Q: The target is a MarR family winged helix-turn-helix transcriptional regulator from an unclassified Planococcus, possibly just one domain of it.

Target sequence: MENITVKTKLDQFFEKSQSLERIYEEYALSKGLTYMSFTVLGIIYDNPESCTQKLIVDRSLYTKQSVNLIIKSFWQDGYVELKEDPADRRNKKIYFTGKGRIYADEVIGKLQNVEKQAMEQLSDDQWEQLLQMVDVFEKKFLSGMADLLSSNA

Starting binder: SRPLDPKEALLLFLLVFIQFAKREGDREKYESAVRRFARHSGVSPEAIRKDPEKAFRDIIRRHDEQARQ

Folding the sequences together gives this model.
């Protein structure tokens, strides 16, 4: 049995994470969605009474322009409607239409049920242990990279 | 310096992997990491290949500016 090196462990981690992401990408494509539009649809679905353009931009890291184009596409397809926020007439809230809710339940809702069933294969303790292990690596990695990036300034 | 949120942390991780794969000449892993970065950031693969560190810094700067508005 060969010893696992740092390179091999990093490759294994990336391979696992990539295989999971590929499933999501292929699923989005199978529904006729770009990955970006799939992401935005999910944000709206998770925030059905409180979704705004600003929320989507903040949660996705996409540009305002990209988010606006996607929202317009959903509006053109009859999936969403936009209403002015009484507290801020420039900050429109995004709501599913009846057609949009049926579509989002089929696309996002069914996916979330699959995710829930997969997550339930782990106990709460196992899930906490997994998150703690990821947190240990992430904390040291992020602090080291922040230092490296600031030294290039 | 503020802590990165989970999505920003993912982008930083992918930036490091892009640079690592490029230095080792692993074209398949390099292109995979570039495409993942593009999916999560909305930045074109071409822009990422040209200067991935700049792409990352520009995203973080824009996100900070949007949070202040």
């Amino acid at each position: 049995m060969e010893n696992i090196t740092v390179k091999t462990k990093l490759d294994q981690f990336f391979e696992k994470s990539q295989s999971l992401e590929r499933i999501y990408e292929e699923y989005a494509l199978s529904k006729g969605l770009t990955y970006m539009s799939f992401t935005v649809l999910g944000i709206i679905y998770d925030n059905p009474e409180s979704c705004t353009q600003k929320l989507i931009v903040d949660r996705s890291l996409y540009t305002k322009q990209s988010v606006n184009l996607i929202i317009k596409s959903f509006w053109q397809d009859g999936y969403v409607e936009l209403k002015e926020d009484p507290a801020d007439r420039r900050n429109k809230k995004i709501y599913f239409t009846g057609k949009g809710r049926i579509y989002a339940d089929e696309v996002i809702g069914k996916l979330q049920n699959v995710e829930k069933q997969a997550m339930e294969q782990l106990s709460d303790d196992q899930w906490e242990q997994l998150l703690q292990m990821v947190d240990v690596f992430e904390k040291k990695f992020l602090s080291g990279m922040a230092d490296l990036l600031s030294s290039n300034a | 310096s503020r802590p990165l949120d989970p999505k920003e942390a993912l982008l930083l991780f992918l930036l490091v992997f892009i640079q690592f794969a490029k230095r080792e000449g692993d074209r398949e892993k390099y292109e995979s990491a570039v495409r993942r970065f593009a999916r999560h950031s909305g930045v074109s693969p071409e822009a990422i290949r040209k200067d991935p560190e700049k792409a990352f810094r520009d995203i973080i700067r824009r996100h900070d500016e949007q949070a202040r508005q």

A: Every structure and binding effect here is predicted by computation, not measured.

Q: What do the binder substitutions Phe17Lys and Ser41Phe do?

A: The modelled interaction gets weaker. Binder Phe17, in helix 1, rests against target Phe14, while Ser41, in helix 2, only grazes target Leu61 and Tyr62. The variant has no reliable pose, so a charge beside an aromatic ring and crowding at position 41 are only possible explanations.

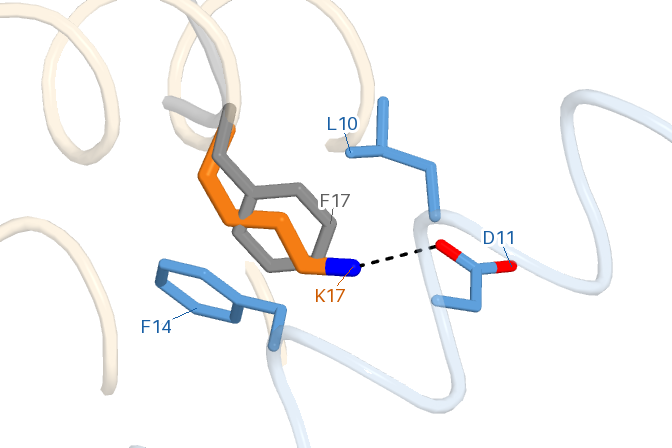
Phe17Lys near target Leu10, Asp11 and Phe14, with the old side chain gray, the new one orange and target residues blue. Here and below, any dashes link polar atoms that lie close in one sampled model; the text goes by what most predictions agree on, which may be fewer bonds.

Q: How does the starting binder respond to Phe56Leu with Gln69Glu?

A: They are predicted to destabilize the complex. Phe56, in helix 4, has no consistent target contact, and the terminal Gln69 hydrogen-bonds to target Lys64. Glutamate should suit a lysine, so the contacts do not explain the loss, and the new pose is uncertain.

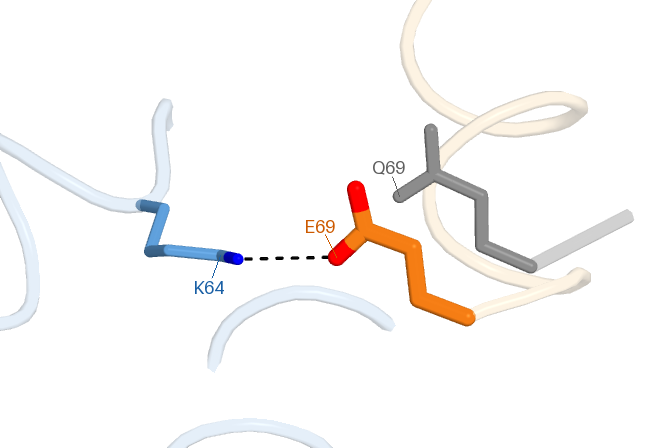
Gln69Glu beside target Lys64.

Q: And Ala9Asp with Lys29Glu?

A: This pair weakens the modelled interaction, leaving no dependable pose. Binder Ala9 touches target Leu142, a poor neighbour for a charge. Lys29, in helix 2, lies near the like-charged target Lys7 but forms a salt bridge with target Asp11, which glutamate would repel. Either substitution could be responsible.

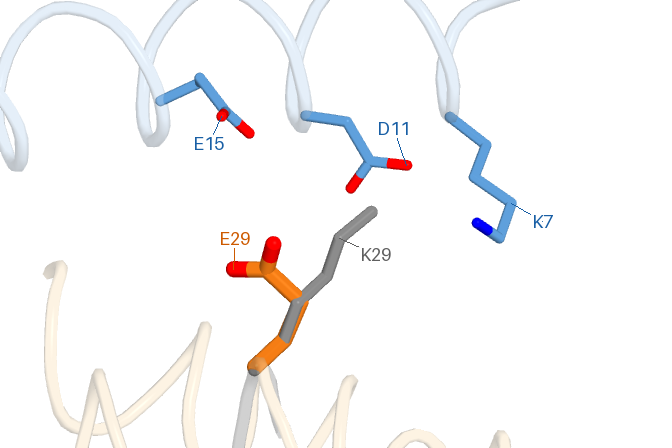
Lys29Glu, overlaid on the earlier design's pose, near target Lys7, Asp11 and Glu15.

Q: What about Arg36Tyr with Gln69Glu?

A: The complex is predicted to be destabilized, and its geometry is unclear. Binder Arg36, in helix 2, hydrogen-bonds to target Ser17, lies against Gln18 and pairs with Glu21. Tyrosine cannot supply that salt bridge, though Gln69Glu may share the blame.

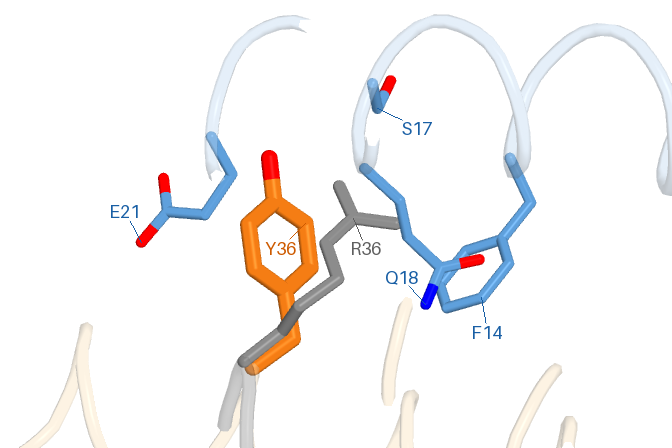
Arg36Tyr among target Phe14, Ser17, Gln18 and Glu21.

Q: What does Phe13Met do alone?

A: The modelled interaction is about the same, so the starting binder remains the current lead. Binder Phe13 nestles against target Phe13, Phe14 and Phe141. Methionine keeps the first and last of these, suggesting that a flexible hydrophobic chain can replace the ring. Elsewhere, binder Gln66 gains a backbone hydrogen bond to target Lys54, and Arg36 stops packing against target Ser17.

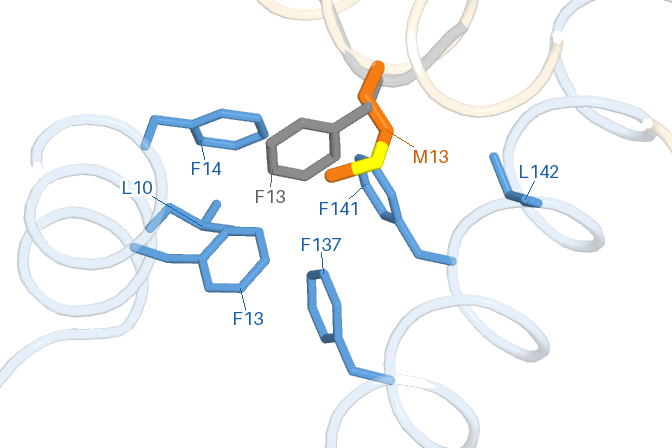
Phe13Met near target Phe13, Phe14, Phe137 and Phe141.

Q: How do Ser32Gln and Arg36Leu fare?

A: Together they are predicted to destabilize the complex. Binder Ser32 hydrogen-bonds to target Gln18, and a longer side chain may not fit there. Leucine can make neither of Arg36's polar links, to target Ser17 and Glu21. Without a trustworthy pose, both explanations are inferences.

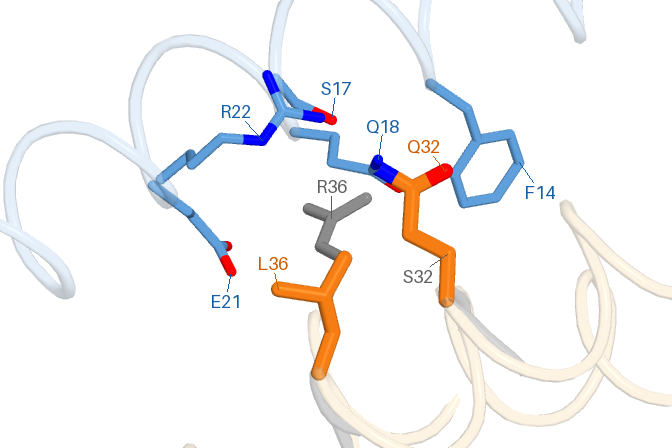
Arg36Leu and Ser32Gln, overlaid on the earlier design's pose, near target Ser17, Gln18 and Glu21.

Q: What happens with Lys7Pro and Ala9Thr, early in helix 1?

A: The modelled interaction gets stronger, and this design becomes the current lead. Binder Lys7 lies along target Arg59, Ser60 and Leu61, hydrogen-bonding to the Arg59 backbone, whereas proline touches only Leu61. Thr9 keeps alanine's contact with target Leu142 and adds Glu138. Binder Ile59 now meets target Leu61, while Gln66 reaches target Val57 and hydrogen-bonds to the Lys64 backbone. Proline may steady the start of the helix and threonine may fill space better, but their contributions cannot be separated.

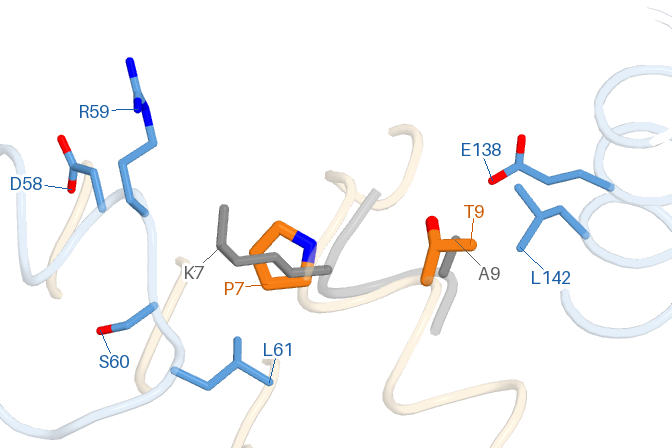
Lys7Pro and Ala9Thr with target Arg59, Ser60, Leu61, Glu138 and Leu142.

Q: On that background, what of Leu4Ile and Arg39Ile?

A: They weaken the modelled interaction, and no clear pose emerges. Binder Leu4, in the opening loop, just brushes target Leu142. Arg39, in helix 2, forms salt bridges with target Glu21 and Glu25, leans on Glu25 and Tyr35, and makes a backbone hydrogen bond to Tyr62. Short, branched isoleucine may fit that site poorly, although Leu4Ile could also matter.

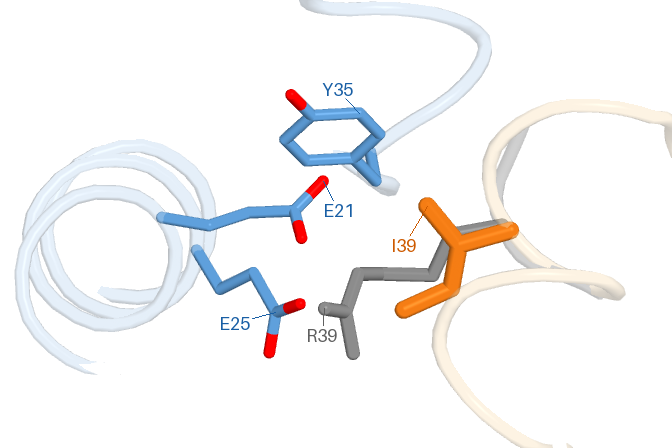
Arg39Ile near target Glu21, Glu25 and Tyr35.

Q: And Arg39Met alone?

A: Predicted stability is essentially unchanged, and the current lead stays. Methionine loses both salt bridges but retains the packing against target Glu25 and Tyr35 and the backbone bond to Tyr62. A long, unbranched chain seems to matter more here than charge.

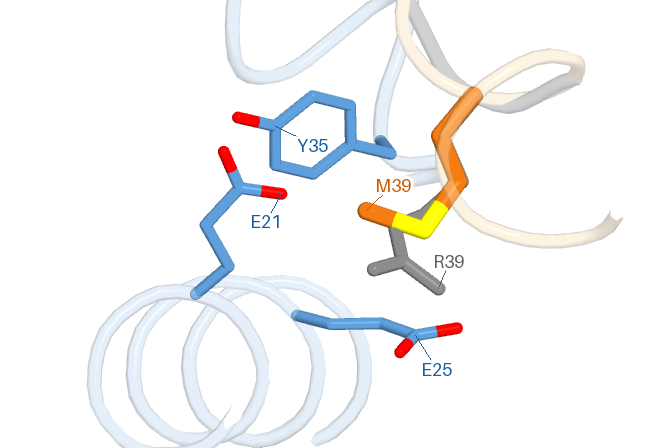
Arg39Met near target Glu21, Glu25 and Tyr35.

Q: What comes of combining Phe13Leu, Phe17Leu, Arg36Lys and Ile59Leu?

A: The modelled interaction gets far weaker, with no credible pose. In the current lead, binder Phe13 contacts target Phe141, Phe17 contacts Phe14, Ile59 contacts Leu61, and Arg36 engages Ser17, Gln18 and Glu21. Each substitution keeps the general chemistry but alters shape or reach, which may add up to a poor fit. None can be singled out.

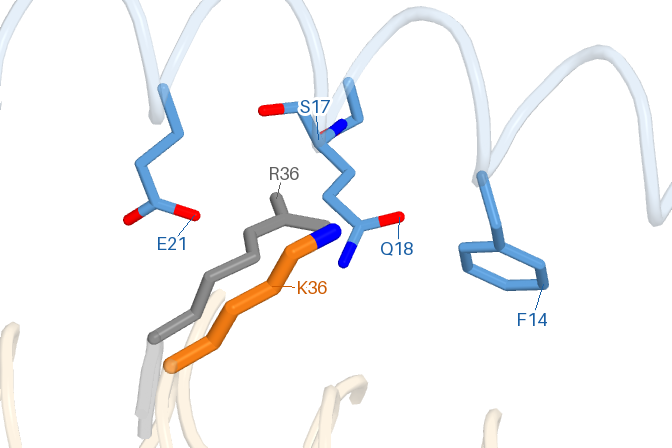
Arg36Lys among target Phe14, Ser17, Gln18 and Glu21.

Q: What does Leu11Lys do in helix 1?

A: It is predicted to destabilize the complex greatly. Binder Leu11 sits against target Leu61, as do Pro7 and Ile59. The variant cannot be placed reliably, but burying a charge in that hydrophobic cluster is a likely cause.

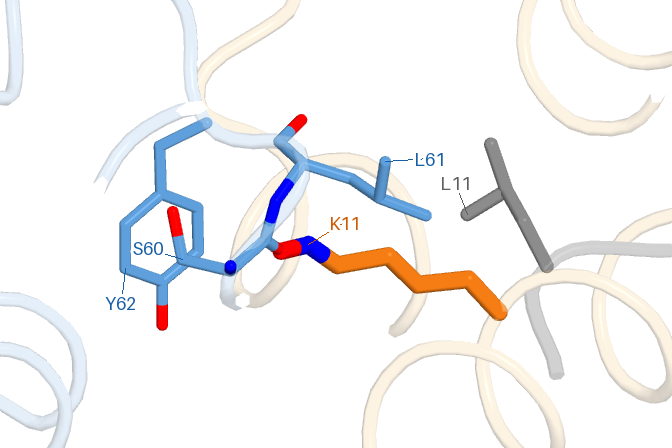
Leu11Lys near target Ser60, Leu61 and Tyr62.

Q: How about Ser41Thr with Ala67Gln?

A: These are predicted to stabilize the complex, and both pass into the current lead. Where serine only skims target Leu61 and Tyr62, threonine packs against Leu61, plausibly through its extra methyl group. Gln67, in helix 4, keeps alanine's backbone hydrogen bond to target Lys54. Binder Pro7 also gains target Ser60, while Gln66 meets target Thr63 and hydrogen-bonds to the Tyr62 backbone. Either substitution could drive the gain.

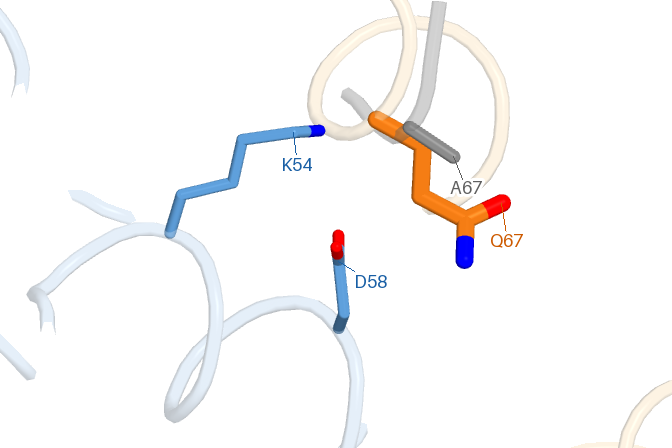
Ala67Gln near target Lys54 and Asp58.

Q: What is the effect of Val16Ala?

A: The modelled interaction strengthens, making this the current lead. Like valine, binder Ala16 touches target Phe141 and Met145. In helix 4, Phe56 and Arg57 now reach target Leu149, with Arg57 hydrogen-bonding to its backbone, although the Pro7 contact with Ser60 and the Gln66 contact with Thr63 disappear. The smaller, helix-friendly residue may let the binder settle differently against the target's last helix.

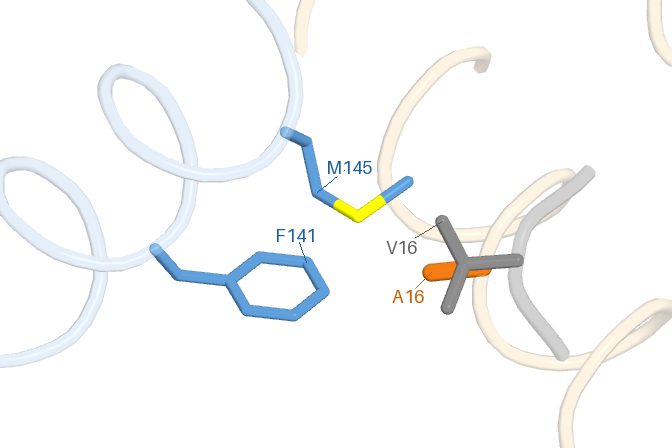
Val16Ala against target Phe141 and Met145.

Q: What about Phe13Met, Phe17Gln, Glu53Lys and Ile59Val together?

A: The set is predicted to stabilize the complex, and all four join the current lead. Met13 keeps target Phe141 and trades Phe137 for Phe14. Gln17 keeps target Phe14 but lets go of Leu10. In helix 4, Lys53 only grazes target Asn152, where glutamate touches Leu149, and Val59 preserves the Leu61 contact.

Elsewhere, binder Gln66 regains target Thr63, Phe20 loses Leu10, and Phe56's packing and Arg57's hydrogen bond with Leu149 vanish. These contacts do not explain the gain. Phe13Met alone is neutral in the starting binder, and no single substitution can take the credit.

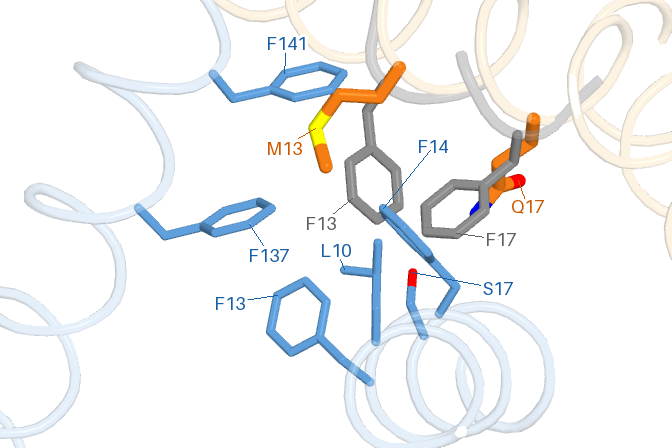
Phe13Met and Phe17Gln near target Leu10, Phe14, Phe137 and Phe141.

Q: How do Glu24Asp and Glu65Ala compare with that design?

A: The modelled interaction holds about level, so neither is kept. Binder Glu24, in helix 1, has no steady target partner in the current lead, while aspartate forms a salt bridge with target Lys7. That pair may be too exposed to add much. Position 65 makes no lasting target contact with either side chain.

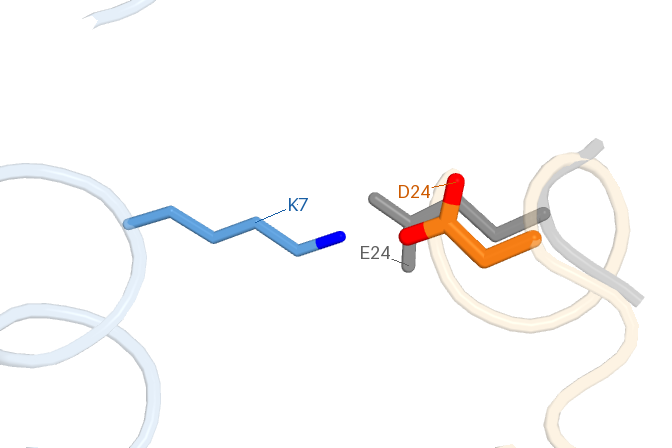
Glu24Asp beside target Lys7.

Q: And Glu65Ala by itself?

A: Predicted stability hardly moves, and the current lead stands. Neither residue engages the target from this spot in helix 4. This also suggests that Glu65Ala is not masking a benefit from Asp24.

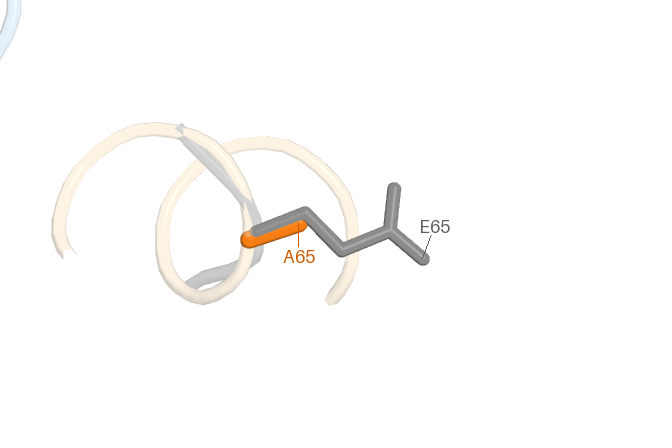
Glu65Ala, with no target residue close enough to draw.

Q: What does Arg57Ala do?

A: It leaves the modelled interaction much as it is and is not carried forward. Binder Arg57 has no persistent target contact in the current lead, and neither does alanine, so there seems little to lose.

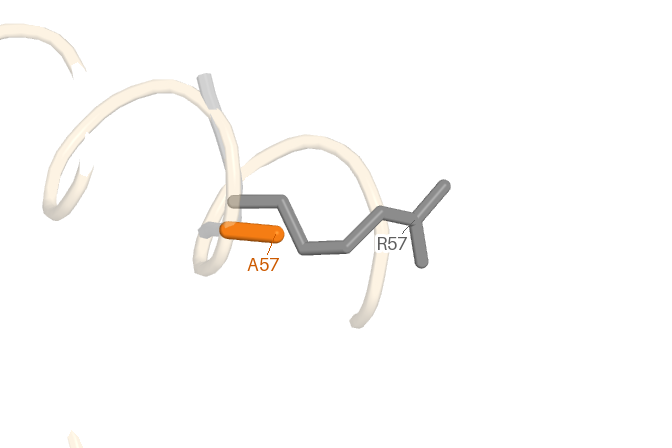
Arg57Ala, with no target residue near enough to show.

Q: Which design is best overall?

A: The one carrying Lys7Pro, Ala9Thr, Phe13Met, Val16Ala, Phe17Gln, Ser41Thr, Glu53Lys, Ile59Val and Ala67Gln. Its modelled interaction is far stronger than the starting binder's, and its interface is predicted with confidence.

Final binder: SRPLDPPETLLLMLLAQIQFAKREGDREKYESAVRRFARHTGVSPEAIRKDPKKAFRDVIRRHDEQQRQ

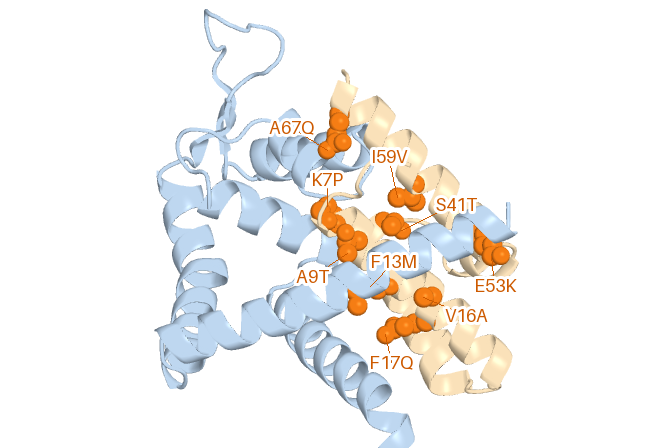
The whole final complex, with the target pale blue, the binder pale orange and side chains that differ from the start as orange spheres.

Q: What does this target want from a binder?

A: The predictions favor uncharged packing around target Leu61, from binder Pro7, Leu11, Thr41 and Val59. Along helix 1, they favor Thr9 against target Leu142, Leu12 against Met145, hydrophobic Met13 against Phe14 and Phe141, and a small residue at 16. Position 17 accepts glutamine beside target Phe14, at least with its accompanying substitutions.

Helix 2 supplies polar partners: Lys29 for target Asp11, Ser32 for Gln18, and Arg36 and His40 for Glu21. Position 39 appears to need length more than charge. In helix 4, Arg62, His63 and Gln66 hydrogen-bond to the target backbone between Ser60 and Lys64, while positions 57 and 65 tolerate alanine.

The clearest thing to avoid is lysine at 11. Designs that replace Arg36, or carry Asp9, Lys17, Glu29, Ile39, Phe41 or Glu69, also have weaker predicted binding, but each has several substitutions, so those warnings are less certain.